Engineer: The target is a DUF4376 domain-containing protein from Enterobacteriaceae: MSDYYYSFKEKGFFYQPDTESDNYPDDLISLTDVQYHELMQGQAEGKYIEHKKDGPTLVDYPDQSLEDARKQKHAEINTWRNIQENGSVTFTWNNHSWDASKASQDRLAPVLIVAKSSQLPPGFFWTDASNEDVPVTLDDLTAIDAGMTQAMVVQGFKIHERQRQMKKDISELTKVSDILNYPVGWPDNSGN

The starting design is a 64-residue minibinder: SIDPEKIAEELRKIFGGEVEYIQNPKGDVLYYIKKPRAFILVQEKNGRPLIRLARNLSELEKFL

How does it sit?

Analyst: All structures and binding outcomes here are computed, not measured. The binder's fourth strand pairs with a target strand, joining binder I51 to target F13 through the backbone. Binder L53 rests among target F13, Y36, M40 and I49, while binder L57 meets the target helix bearing E76, T79 and W80. Binder E20 and K34 reach W186 in the target's tail.

Engineer: What about I to V at position 51, where isoleucine also packs against target F13?

Analyst: Predicted binding is weaker. Valine keeps the backbone hydrogen bond but loses the packing, probably because it is a carbon shorter.

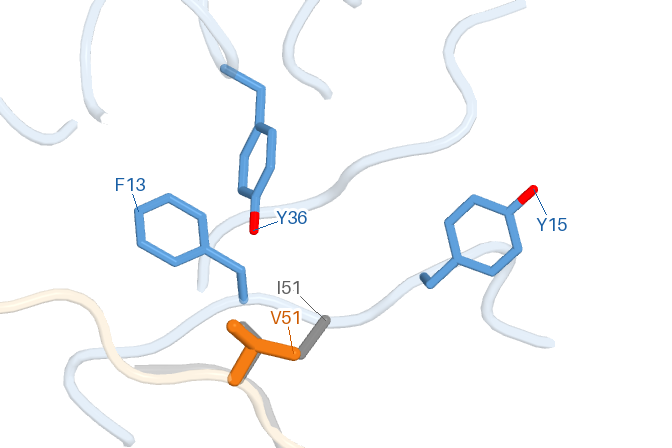
I to V at position 51 near target F13, Y15 and Y36, with the old side chain gray, the new orange and target residues blue. These views use one predicted model apiece and draw its polar contacts as dashes; some don't hold up in repeat predictions, and the text doesn't count them.

Engineer: Take E to Q at position 20, K to T at position 45 and L to Y at position 53. The originals respectively touch target W186, form a salt bridge with target E10 and occupy the target's F13 pocket.

Analyst: That variant underperforms badly in silico and cannot be placed reliably, so no single edit can be blamed.

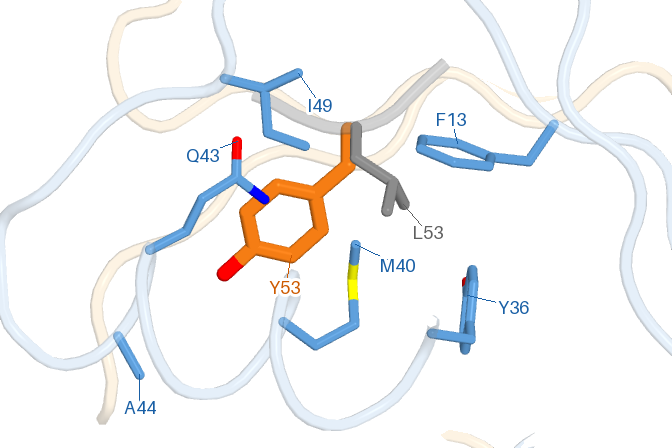
L to Y at position 53 among target F13, Y36, M40 and I49.

Engineer: And E to A at position 18, P to D at position 36 and R to A at position 52? In that order, the old residues graze target D188 and N189, touch target A44 and hydrogen-bond to target E10's backbone.

Analyst: Predicted binding is far weaker, with no dependable arrangement to explain why.

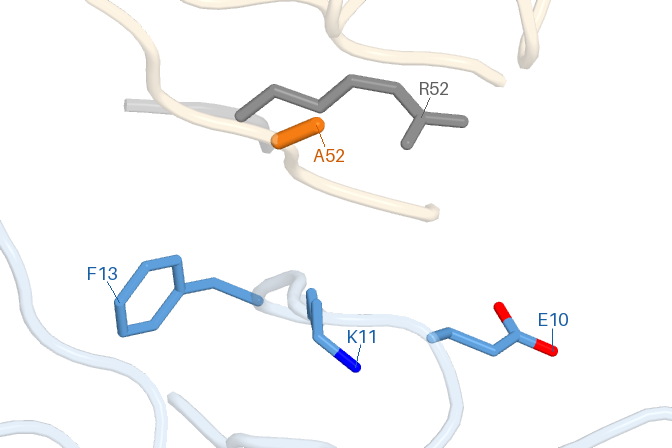
R to A at position 52 beside target E10, K11 and F13.

Engineer: What of E to A at position 20 alone, the first-strand site against target W186?

Analyst: It is predicted to weaken binding. Alanine makes no lasting contact, presumably being too short to reach the tail.

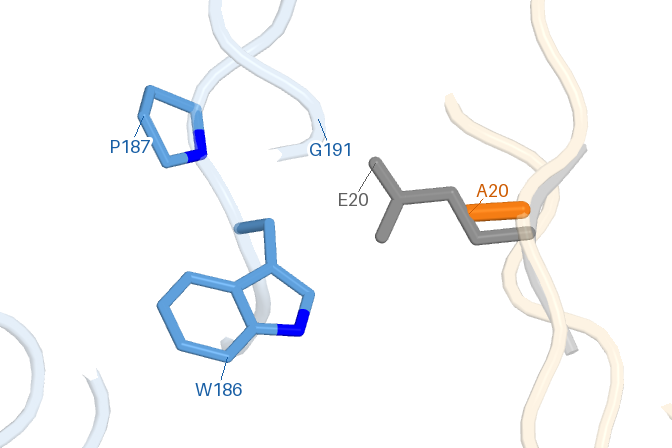
E to A at position 20 near target W186, P187 and G191.

Engineer: How about N to Y at position 46? That loop asparagine only brushes target N23.

Analyst: The variant outperforms the start in silico and becomes the incumbent. Tyrosine lies against target E10, F14, N23, Y24 and P25, hydrogen-bonding to E10 and, through its backbone, to N23. Its broad ring seems to cover an aromatic and proline surface that asparagine leaves unused.

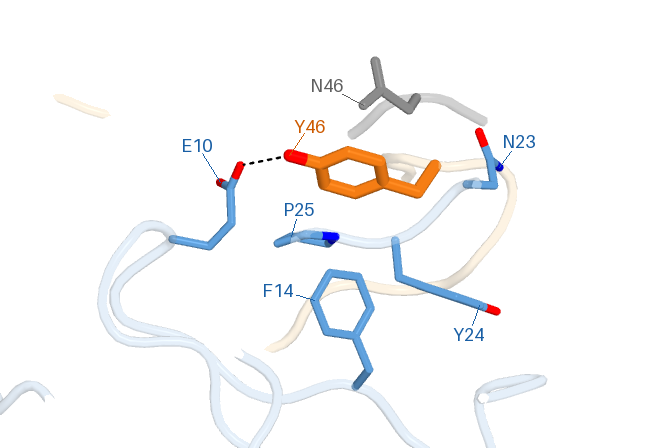
N to Y at position 46 beside target E10, F14, N23, Y24 and P25.

Engineer: Then Y to M at position 46, replacing the ring on that patch?

Analyst: Predicted binding is weaker. Methionine retains target N23, Y24 and P25 but loses E10, F14 and the hydrogen bonds, suggesting that hydrophobicity alone is insufficient.

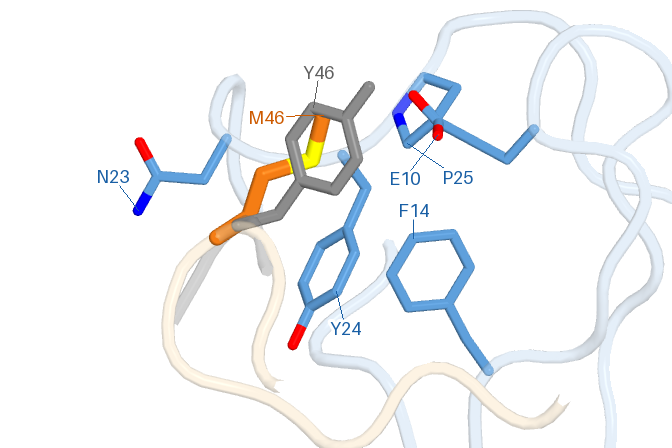
Y to M at position 46 near target E10, F14, N23, Y24 and P25.

Engineer: What about L to I at position 53, where leucine touches target F13, Y36, M40 and I49?

Analyst: It underperforms the incumbent in silico. Isoleucine trades target Y36 for Q43, and binder A54 loses its backbone hydrogen bond to target Q43. Branching nearer the backbone may fit this pocket less well.

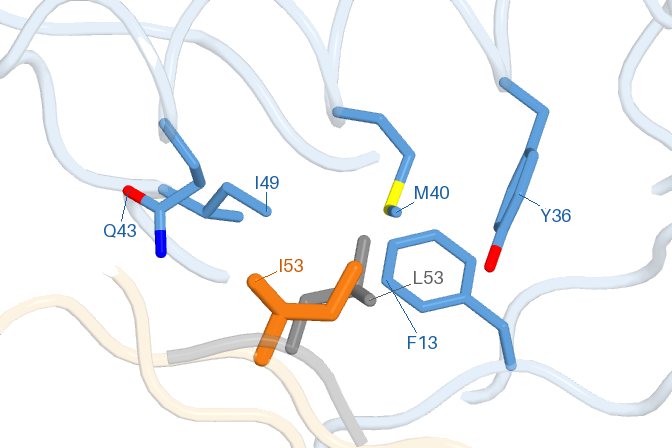
L to I at position 53 among target F13, Y36, M40, Q43 and I49.

Engineer: Consider Y to N at position 46, P to R at position 49 and L to P at position 53. Tyrosine covers the target's Y24 patch, proline skims target F13 through Y15, and leucine fills the pocket.

Analyst: Together they are predicted to weaken binding greatly, leaving no trustworthy placement. Removing the ring and putting proline in the pocket-facing strand position could both contribute.

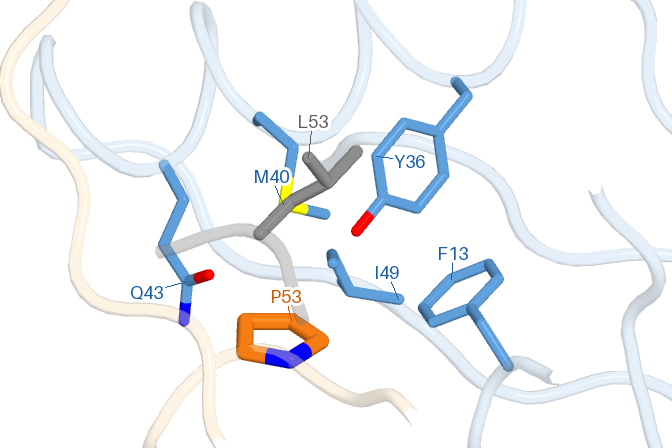
L to P at position 53 with target F13, Y36, M40 and I49.

Engineer: And R to N at position 37? This loop arginine forms a salt bridge with target E76 and a hydrogen bond to target L180's backbone, and sits near target K73.

Analyst: Predicted binding is stronger, so the edit joins binder Y46 in the incumbent. Asparagine hydrogen-bonds to target E76 and V184's backbone, nestling against target N181, Y182 and P183. Binder P49 also gains backbone pairing with target Y15, though some other contacts drop away. A compact neutral amide plausibly fits the tail while avoiding repulsion from the target lysine.

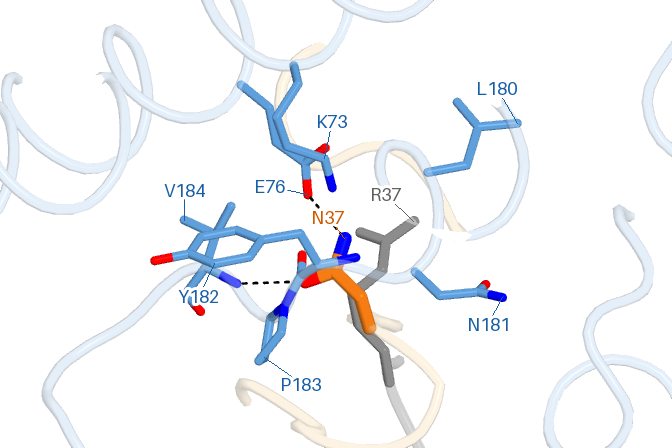
R to N at position 37 near target K73, E76 and L180 through V184.

Engineer: What about E to F at position 20? Glutamate now touches target G185 and W186 and hydrogen-bonds to the latter's backbone.

Analyst: It underperforms by a wide margin in silico. Phenylalanine finds no stable partner, and binder Y32 loses contact with target W80. The site apparently calls for a hydrogen-bond acceptor, which this ring lacks.

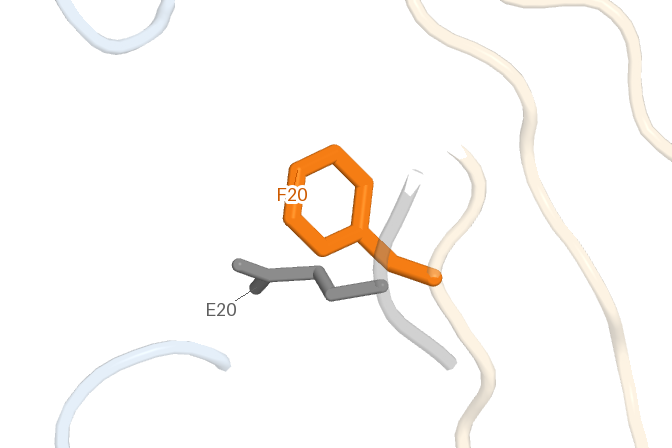
E to F at position 20, with the old binder superimposed on the new pose.

Engineer: How does S to L at position 58 fare? This second-helix serine hydrogen-bonds to target T79 and the backbone of target A75 and E76.

Analyst: Predicted binding is about the same, so the incumbent stays. Leucine leans on target A75 and E76, while binder E61 loses its hydrogen bond to target T79. The packing may offset the lost polar contacts.

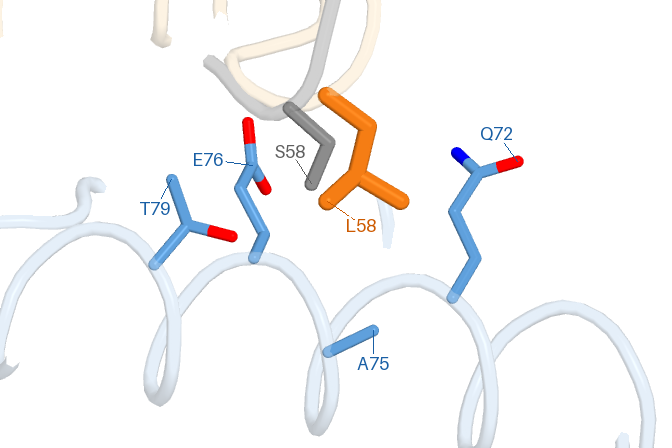
S to L at position 58 beside target Q72, A75, E76 and T79.

Engineer: Suppose S to L at position 58 comes with A to S at position 38 and E to A at position 61. Serine has those same bonds, alanine has no regular partner, and glutamate touches and hydrogen-bonds to target T79.

Analyst: The combination is predicted to strengthen binding, and all three edits carry forward. Binder S38 meets target Q43, binder L58 covers target A75 and T79, and binder A61 hardly reaches that threonine. Binder E59 gains a hydrogen bond to target Y48. Since leucine alone changes little, the benefit probably needs one or both of the other edits.

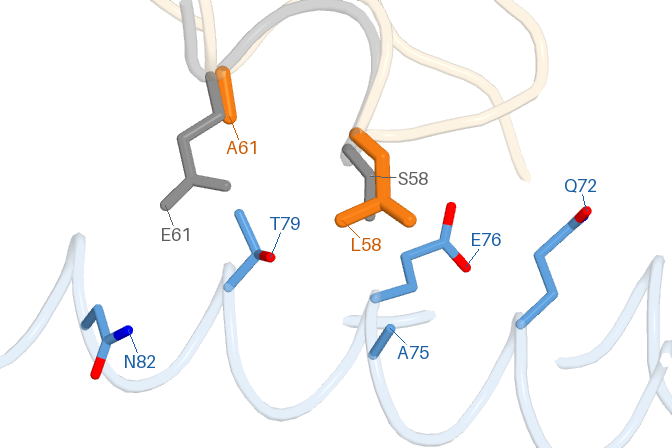
S to L at position 58 and E to A at position 61 near target A75, E76, T79 and N82.

Engineer: What of N to M at position 37, L to I at position 53 and R to D at position 55? Asparagine links target E76 to the tail, and leucine occupies the pocket. Arginine touches target Q43, G46, Y48 and Y61, hydrogen-bonding to G46's backbone and N181.

Analyst: Predicted binding is much weaker. Methionine still touches the tail but forms no hydrogen bonds, isoleucine loses target M40, and aspartate reaches only target Y48 and Y61, hydrogen-bonding to the latter. Lost polar links may compound the cost seen earlier for isoleucine alone.

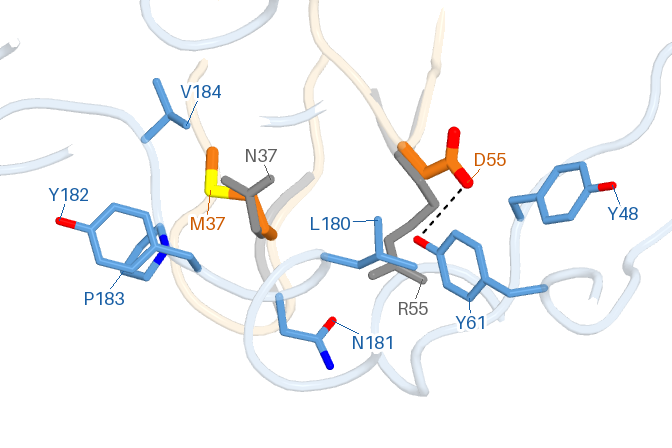
N to M at position 37 and R to D at position 55 near target Y48, Y61, N181 and P183.

Engineer: And E to V at position 20, replacing the glutamate against target G185 and W186?

Analyst: That is predicted to weaken binding sharply. Valine holds no persistent contact and, like alanine and phenylalanine, cannot supply glutamate's hydrogen bond, a likely shared cause.

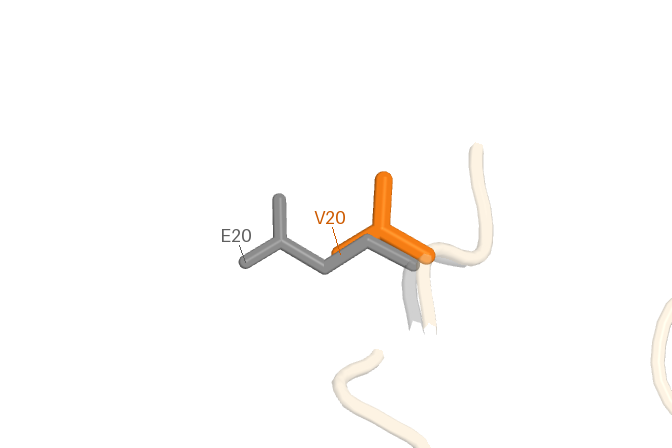
E to V at position 20, with the old binder overlaid on the new pose.

Engineer: What about N to F at position 56, a loop residue resting on target Q72?

Analyst: The variant underperforms heavily in silico and has no reliable docking arrangement. The modest original contact does not explain so large an effect.

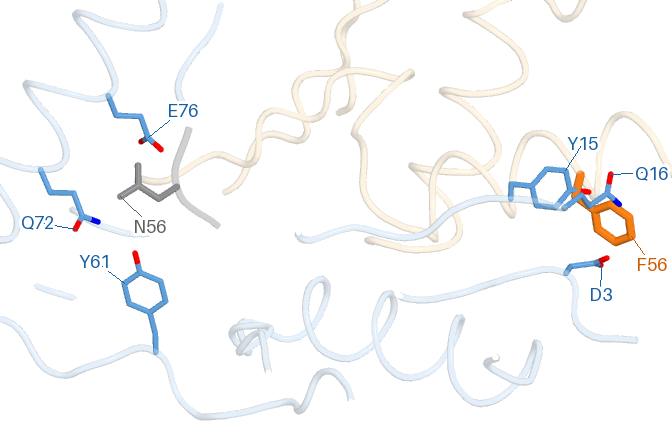
N to F at position 56, overlaid on the earlier design's pose near target Y61, Q72 and E76.

Engineer: Take E to D at position 20, L to E at position 30 and N to D at position 37. Glutamate bonds to target W186, leucine grazes target I83, and asparagine bonds to target E76 and V184.

Analyst: Predicted binding is far weaker, and the placement is uncertain. Shorter reach at binder position 20 or added negative charge near target E76 might matter, but neither is isolated.

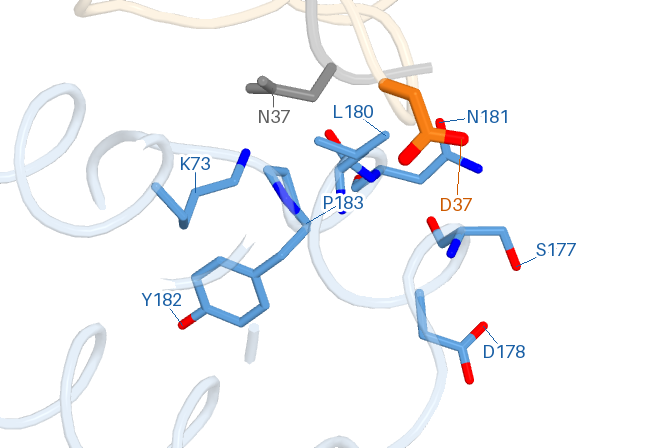
N to D at position 37, overlaid on the earlier design's pose near target K73, N181 and P183.

Engineer: How about E to G at position 18, whose loop glutamate now touches target D188?

Analyst: Predicted binding is essentially unchanged, and the incumbent remains. Glycine gives up that contact and binder N37 loses its hydrogen bond to target E76, suggesting that neither is essential.

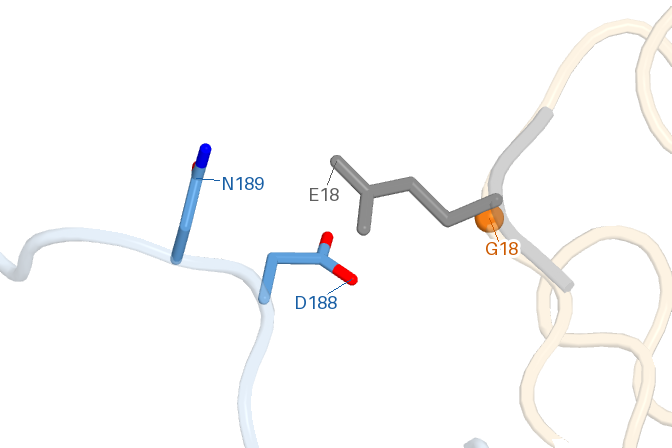
E to G at position 18 beside target D188 and N189.

Engineer: Which design is best overall?

Analyst: The incumbent carrying N37, S38, Y46, L58 and A61, whose predicted binding is far stronger than the start's: SIDPEKIAEELRKIFGGEVEYIQNPKGDVLYYIKKPNSFILVQEKYGRPLIRLARNLLELAKFL

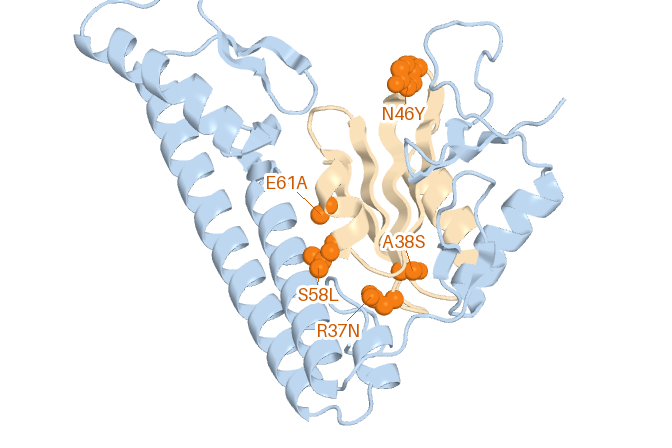
The final complex, with the target pale blue, the binder pale orange and side chains that differ from the start as orange spheres.

Engineer: What does this target want from a binder?

Analyst: The predictions favor a binder strand paired with target F13 and Y15, with isoleucine over valine at position 51 and leucine over isoleucine at position 53 in the hydrophobic pocket. They favor tyrosine at binder position 46 to cover target F14, Y24 and P25.

Along the target's tail, they favor polar side chains that reach its backbone: glutamate at binder position 20 and asparagine at position 37. Binder S38, L58 and A61 are supported only as a set, and binder R55 makes broad contacts but is never changed alone.

In the binder, the predictions argue against nonpolar replacements at position 20, methionine or asparagine at position 46, phenylalanine at position 56, and arginine at position 37 beside the target's K73.